Biochemist: This site on YtmI, a putative N-acetyltransferase from Bacillales, mixes aromatic rings, prolines and leucines with charged side chains and exposed backbone. How does a nanobody cover the greasy parts while satisfying the polar ones?

The target is MGKLAFYQATEDNVSEIKELTLKAYASIRDLGIHFAAATADDALVKKNINENICFYMKDEDATVATASIRMPWSPHHGPYEIPHIWWVAVDPQYKRKGYASKILDFVEQDYLAHQLHCPSVSLGTAKEHPWLADMYIKRGYQPVGEADLGKGHQTVYLEKLLLGTEYKKR

The starting nanobody is EVQLVESGGGLVQPGGSLRLSCVGSGRTFSTYATGWYRQAPGQEPEFLARIFRNGKTVYADSVKGRFTISRDLAKSTVYLQMDYLKPEDTAVYYCNAYRGRGFSGAWGQGTQVTVSS

In silico complex, binder last:
Amino acid sequence: MGKLAFYQATEDNVSEIKELTLKAYASIRDLGIHFAAATADDALVKKNINENICFYMKDEDATVATASIRMPWSPHHGPYEIPHIWWVAVDPQYKRKGYASKILDFVEQDYLAHQLHCPSVSLGTAKEHPWLADMYIKRGYQPVGEADLGKGHQTVYLEKLLLGTEYKKR
Amino acid sequence: EVQLVESGGGLVQPGGSLRLSCVGSGRTFSTYATGWYRQAPGQEPEFLARIFRNGKTVYADSVKGRFTISRDLAKSTVYLQMDYLKPEDTAVYYCNAYRGRGFSGAWGQGTQVTVSS
């Protein structure tokens, strides 16, 4: 537990991130529901690493989770012109170890709030999977909109304030 | 609900100075906190400075003493004065504004600063 380490991916990590991503999204692919990350190839992973901020987390020597941030000035920024978390994947072999929460805590607090002083962050979840939105609401996110992305589902967008208390004090 | 436009970037020699502007449109700019960020190719984004609604400022350690954030509320403008510029200050500079509750803040499209002989 005290051996979790967080790294920013480079092009040397393309295969590693691709394998983790495909493993994590296999059930979605089998059901014929497509997200870009669910059908990732080397080029798409490389594009994400080069255009965005891609983190991965290791427990000992195993790469167990990844999460990426699209900054508002990225070519494919999120819908609200704030940092947007996407490409969240956890190795299903290690489920129930809280790795999703741990990498999200790092991205939200250690990186966006503390290092970058970002006021808020957004992300999106499938509307058909309301338990995902419930999980993010428990993490402090609030729904802010919806969109039809045309891949057999609608997306609920959520936002979390990272510096709200400090903003109100000042 | 606010739109931001950065300007004032350009080419400057090492040791020189440059003042960036972030102009907010359409709303009461005084209700927003405004910050400056930068990103160079292949590098992580970096927070530089913020001026809060009450006028208090904060700076990243990397730019303390060289950069100064200020504002002119009558012009809906926040400035970043950059002195003693170094080649490693070369980047696209972005401003952002936020009110701390509800919806997203706003970010500008960026202005290029190049420090080179």

Structural biologist: The structures are computed, and each swap's effect is inferred from how a model scores the interface, not measured. Numbering runs sequentially along each chain, without an antibody scheme. The nanobody starts with its framework against target W73, L116 and H117, and its CDRs around target P119, Y167 and R170.

Biochemist: What about the nanobody swaps Y32→L in CDR1 and R50→L in CDR2?

Structural biologist: Y32 has no stable contact, while R50 hydrogen-bonds to the target's H117 backbone. Predicted affinity decreases sharply, and the model cannot place the variant reliably. Leucine's side chain cannot make that bond, though Y32→L may also contribute.

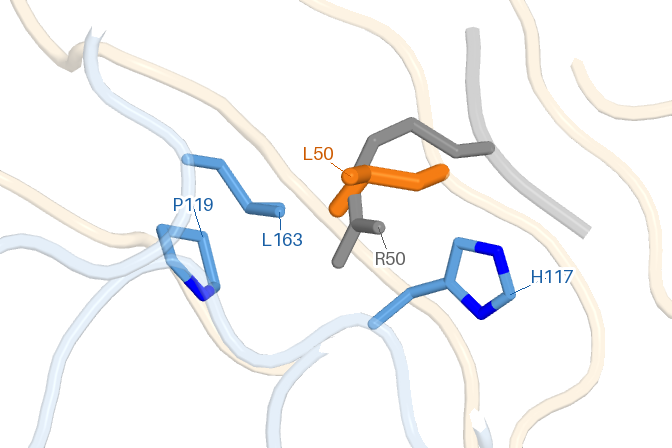
R50→L near target H117, P119 and L163, with the old side chain gray, the new one orange and the target blue. Each close-up shows one of several predicted models, with close polar atoms joined by dashes; some don't hold up in repeat predictions, and the text doesn't count them.

Biochemist: And V58→R in CDR2 with Y98→P in CDR3?

Structural biologist: V58 grazes target R170, and Y98 lies against target P119 and Y167. This variant is predicted to bind more weakly. R58 brushes target H117, and P98 keeps tyrosine's partners, perhaps covering them less well.

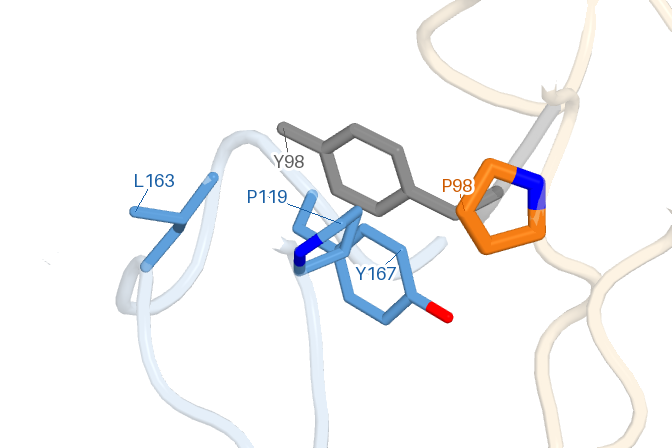
Y98→P beside target P119, L163 and Y167.

Biochemist: How about R53→P in CDR2 and R99→S in CDR3?

Structural biologist: R53 rests on target Y167 and hydrogen-bonds to it, while R99 skims it. The pair is predicted to be strongly deleterious. Both contacts vanish, the pose shifts, and nanobody F52 leaves target R170. The shorter side chains probably cannot reach.

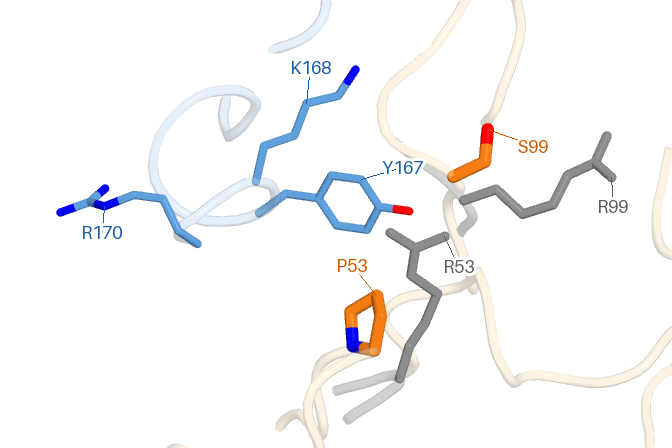
R53→P and R99→S near target Y167, K168 and R170.

Biochemist: What of V58→E with R101→E in CDR3?

Structural biologist: V58 only just reaches target R170, and R101 target L161. Predicted affinity increases, making this the baseline, the design to beat. E58 hydrogen-bonds to target H117, while E101 remains peripheral. That bond is a plausible cause, although the added negative charge could matter too.

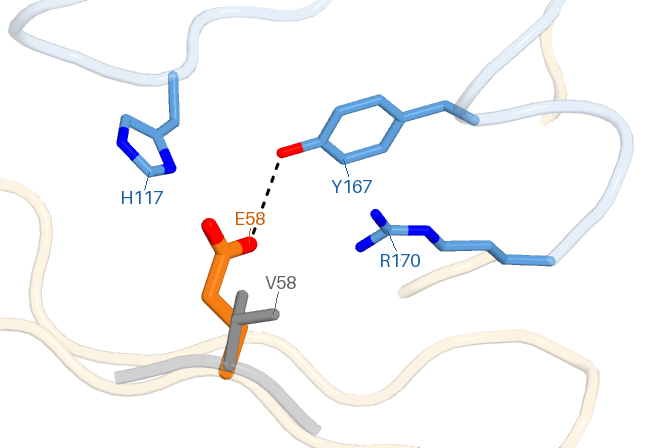
V58→E with target H117, Y167 and R170.

Biochemist: Suppose CDR3 takes G100→Y and G102→D?

Structural biologist: G100 brushes target L161 and K168, and G102 target E159 and L161. The variant is inferior by the score. Y100 lies against L161 and K168, but D102 loses contact, possibly repelled by E159. Nanobody F103 trades target Y80 for L161, and nanobody E44 leaves target Q8.

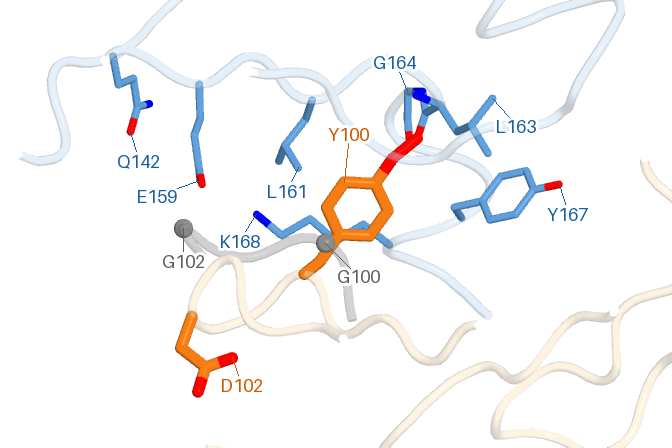
G100→Y and G102→D near target E159, L161 and K168.

Biochemist: And E58→H with G102→P?

Structural biologist: E58 has its hydrogen bond to target H117, and G102 is at the edge of target E159 and L161. The variant is predicted to bind more tightly and becomes the baseline. H58 gives up the bond, but P102 settles against L161, and framework E44 gains a hydrogen bond to target Y111. Proline may supply nonpolar contact while stiffening the loop.

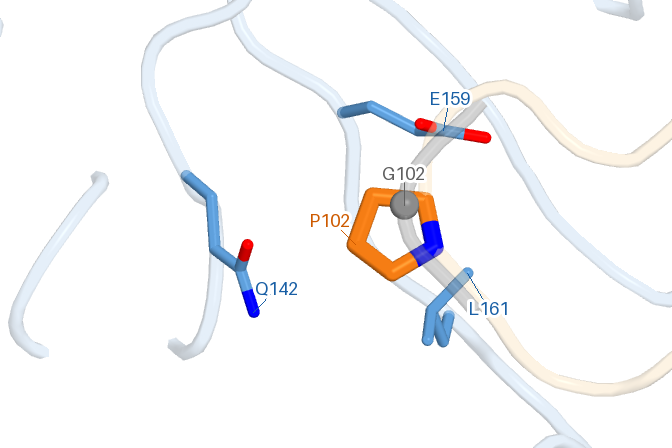
G102→P beside target Q142, E159 and L161.

Biochemist: What do P102→N and F103→W do in CDR3?

Structural biologist: P102 sits against target L161. F103 touches target V144, and its backbone hydrogen-bonds to target E159. Predicted affinity decreases steeply. N102 makes only glancing contact, and W103 meets V144 and E159 without the bond. A rearranged loop could explain both losses.

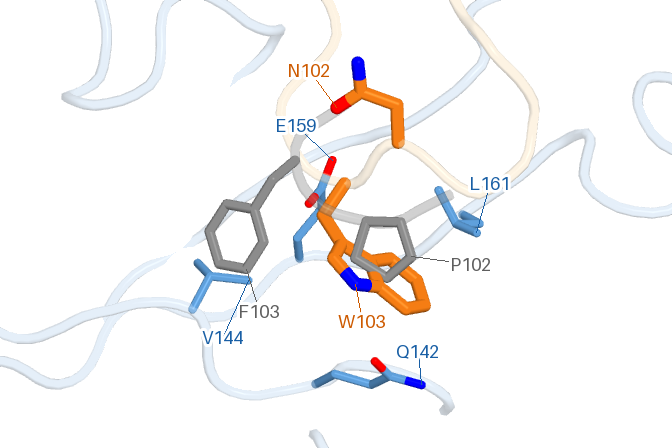
P102→N and F103→W near target V144, E159 and L161.

Biochemist: How do R53→M and Y98→L fare?

Structural biologist: Here R53 bonds to the target's K168 backbone and leans on R170, while Y98 spans target P119, L161 and Y167. The variant is far inferior by the score, with no dependable pose. Removing both a hydrogen-bond donor and a broad ring may be too much.

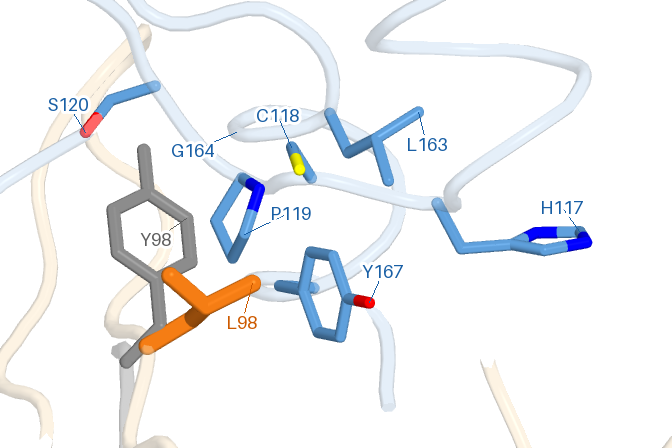
Y98→L laid onto the earlier pose, near target P119, L163 and Y167.

Biochemist: And A33→E in CDR1 with F52→P in CDR2?

Structural biologist: Both old residues touch target Y167, and F52 also meets R170. The swaps are predicted to be deleterious. Neither replacement holds a contact, and nanobody R50, N54 and Y98 lose interactions with target H117, R170 and Y167, respectively. Proline may distort CDR2, or glutamate may sit poorly beside the ring.

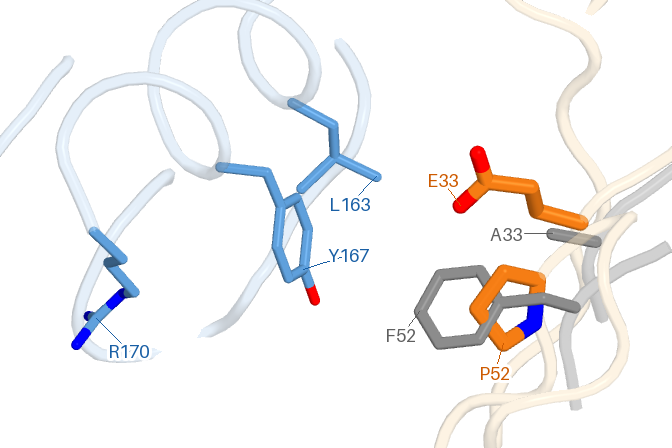
A33→E and F52→P near target L163, Y167 and R170.

Biochemist: What about G100→E with F103→L?

Structural biologist: G100 skims target L161, G164, Y167 and K168, while F103 holds target V144 and E159. Much weaker binding is predicted. E100 reaches G164 and K168, but L103 moves to L161, losing phenylalanine's contacts. That loss may outweigh anything glutamate gains near the lysine.

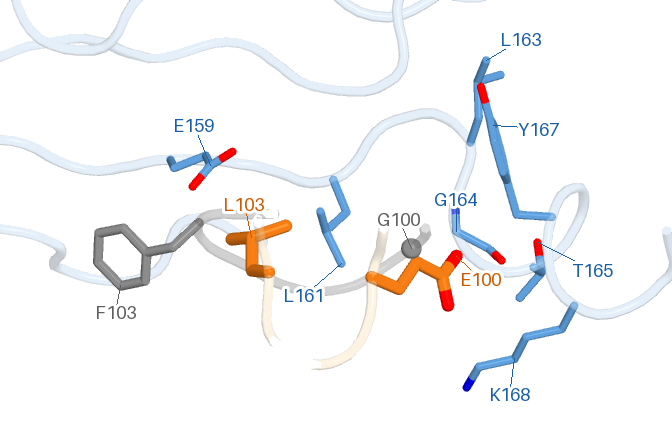
G100→E and F103→L near target E159, L161, G164 and K168.

Biochemist: Take R53→W and H58→T.

Structural biologist: R53 engages target K168 and R170, and H58 grazes target H117. Predicted affinity decreases greatly, and the placement becomes uncertain. Tryptophan probably cannot mimic arginine's flexible reach to the backbone, though threonine's role is unresolved.

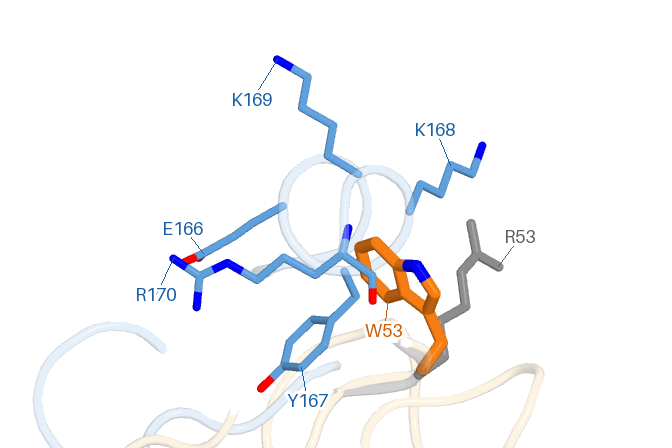
R53→W laid onto the earlier pose, near target Y167, K168 and R170.

Biochemist: And Y98→S with G105→P, both in CDR3?

Structural biologist: Y98 covers target P119, L161 and Y167, whereas G105 has no lasting partner. This is predicted to be highly deleterious. The nanobody shifts, leaving S98 faintly touching target H77 and P105 target P75 and H76, and its E44 loses target Y111. Losing the ring or constraining the backbone could dislodge CDR3.

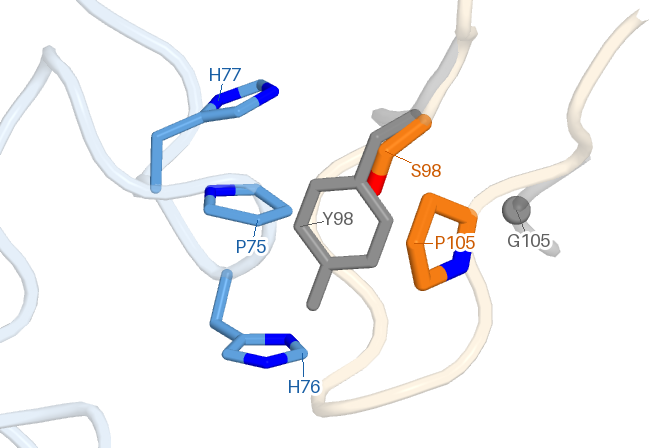
Y98→S and G105→P near target P75, H76 and H77, with the old binder laid onto the new pose.

Biochemist: What happens with H58→E and G105→S?

Structural biologist: H58 makes slight contact with target H117, and G105 has no regular partner. The variant is superior by the score and becomes the baseline. E58 rests against H117 and regains the hydrogen bond, a likely benefit, while S105 brushes target I82, P119 and S120. Nanobody N96 gains P119, though W107 loses target C118.

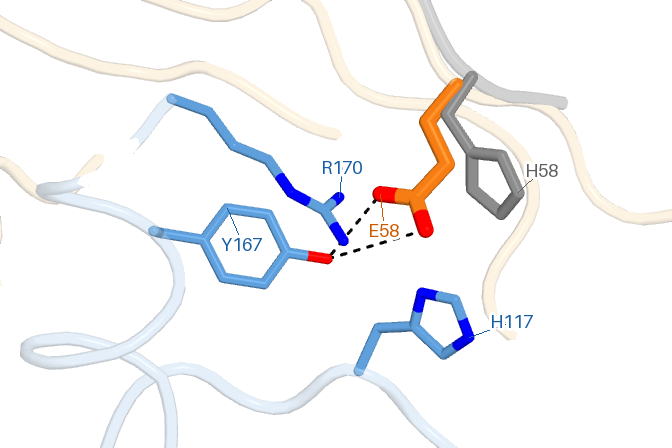
H58→E with target H117, Y167 and R170.

Biochemist: How about R50→H with Y98→W?

Structural biologist: R50 bonds to the target's H117 backbone and touches Y167, while Y98 lies across target P119, L163 and Y167. The variant is predicted to bind far more weakly. H50 keeps the bond but trades Y167 for packing against H117, and W98 keeps tyrosine's partners. Nanobody E58 and N96 lose packing and F103 its backbone bond, suggesting that the new shapes disturb their neighbors.

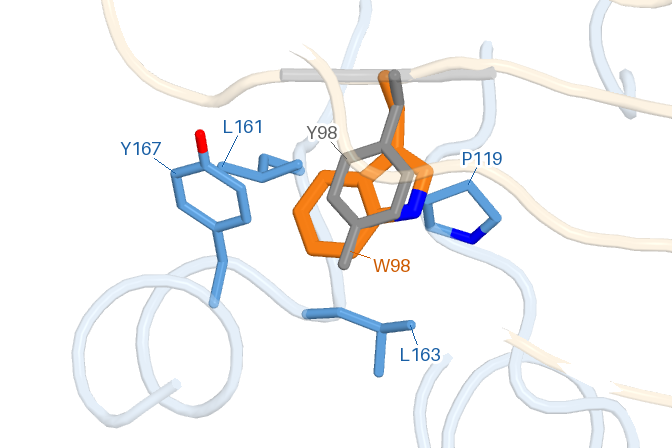
Y98→W beside target P119, L163 and Y167.

Biochemist: And F103→V with S105→Y?

Structural biologist: F103 touches target Y80 and V144 and bonds to E159, while S105 skims target I82, P119 and S120. There is a large decrease in predicted affinity. Y105 meets target E81 and I82 and hydrogen-bonds to S120 and E159, but V103 hardly reaches E159. Framework W107 trades I82 for E81, and nanobody E44 and N96 lose contacts. The new bonds apparently cannot compensate.

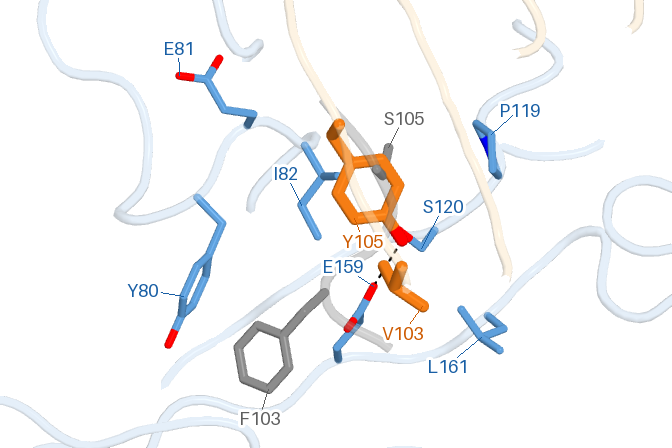
F103→V and S105→Y near target Y80, I82, S120 and E159.

Biochemist: What of Y98→L with S105→Q?

Structural biologist: Y98 rests on target P119, L163 and Y167, and S105 sits lightly by target I82, P119 and S120. The variant is much inferior by the score, and no trustworthy pose emerges. Both L98 variants behave this way, which points toward the missing ring without isolating it.

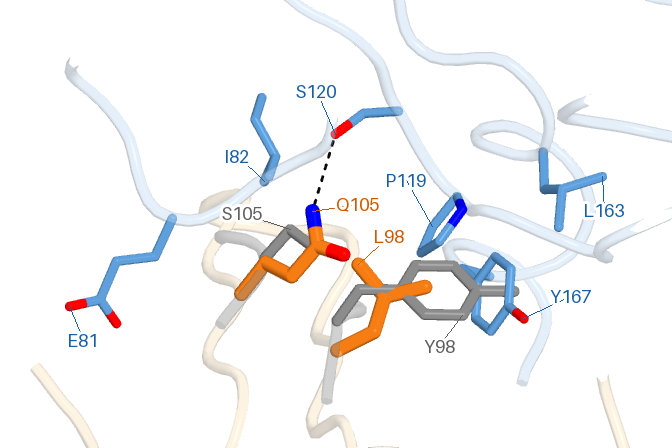
Y98→L and S105→Q near target I82, P119, S120 and Y167.

Biochemist: And T31→I in CDR1 with N54→D in CDR2?

Structural biologist: T31 has no consistent contact, while N54 touches target R170 and bonds to its backbone. The pair is predicted to be neutral, so the baseline stands. I31 stays uninvolved, and D54 bonds to R170 backbone to backbone, which may make its side chain less important. Nanobody Y37 adds packing against target L116, and S105 a bond to target S120.

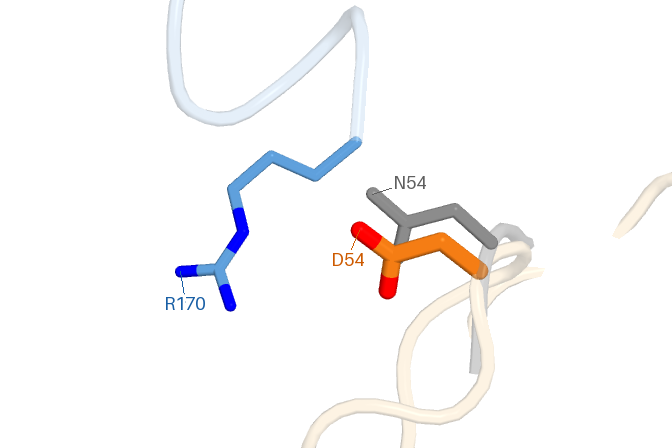
N54→D beside target R170.

Biochemist: What about F52→M and F103→Y?

Structural biologist: F52 leans on target Y167, and F103 holds target Y80, V144 and E159. Predicted affinity decreases. M52 retains Y167, while Y103 lies against target S120, E159 and L161, hydrogen-bonding to the first two. Nanobody W107 gains target C118, but E58 loses its packing against target H117. The hydroxyl may draw the ring away from Y80 and V144.

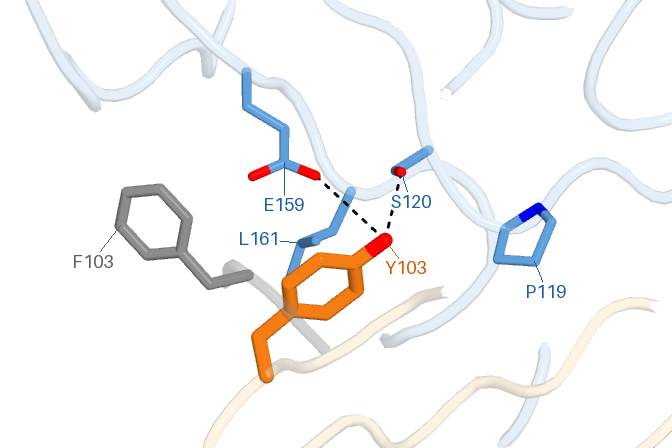
F103→Y near target S120, E159 and L161, with the old binder laid onto the new pose.

Biochemist: Which design comes out best, and what does this target want?

Structural biologist: The best carries V58→E, R101→E, G102→P and G105→S. It is predicted to bind far more tightly than the start, with a confidently modelled interface.

Its sequence is EVQLVESGGGLVQPGGSLRLSCVGSGRTFSTYATGWYRQAPGQEPEFLARIFRNGKTEYADSVKGRFTISRDLAKSTVYLQMDYLKPEDTAVYYCNAYRGEPFSSAWGQGTQVTVSS

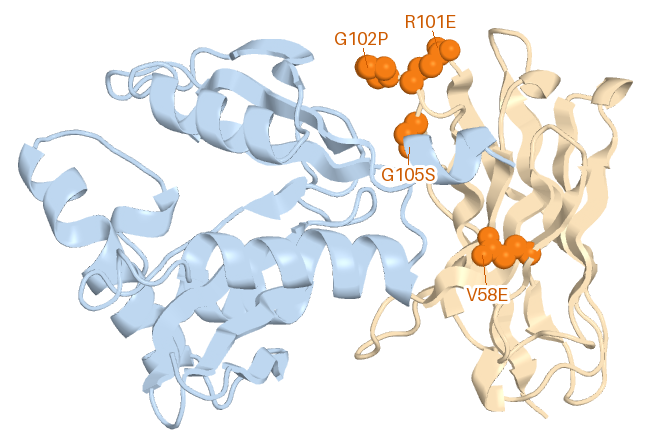
The final complex, with the target pale blue, the binder pale orange and the changed side chains as orange spheres.

Structural biologist: The framework, never varied, supplies much of the contact. Its Q39, P45, Y94 and W107 surround target W73, its Y37 and F47 engage target L116 and H117, and its E44 bonds to target Y111 and Q115.

In the CDRs, the predictions favor R50 and E58 as hydrogen-bond partners for target H117, and F52 against target Y167. They favor Y98 across target P119, L163 and Y167, and F103 against target Y80 and V144, with its backbone bonded to E159. They also favor flexible, polar R53, small G100 and S105, and proline at 102, while asparagine or aspartate serves at 54.

Swaps came in pairs, so individual credit is tentative. Still, the predictions argue against resizing the rings at 98 and 103, putting proline at 52 or 53, or adding bulk that gains contacts while displacing established ones.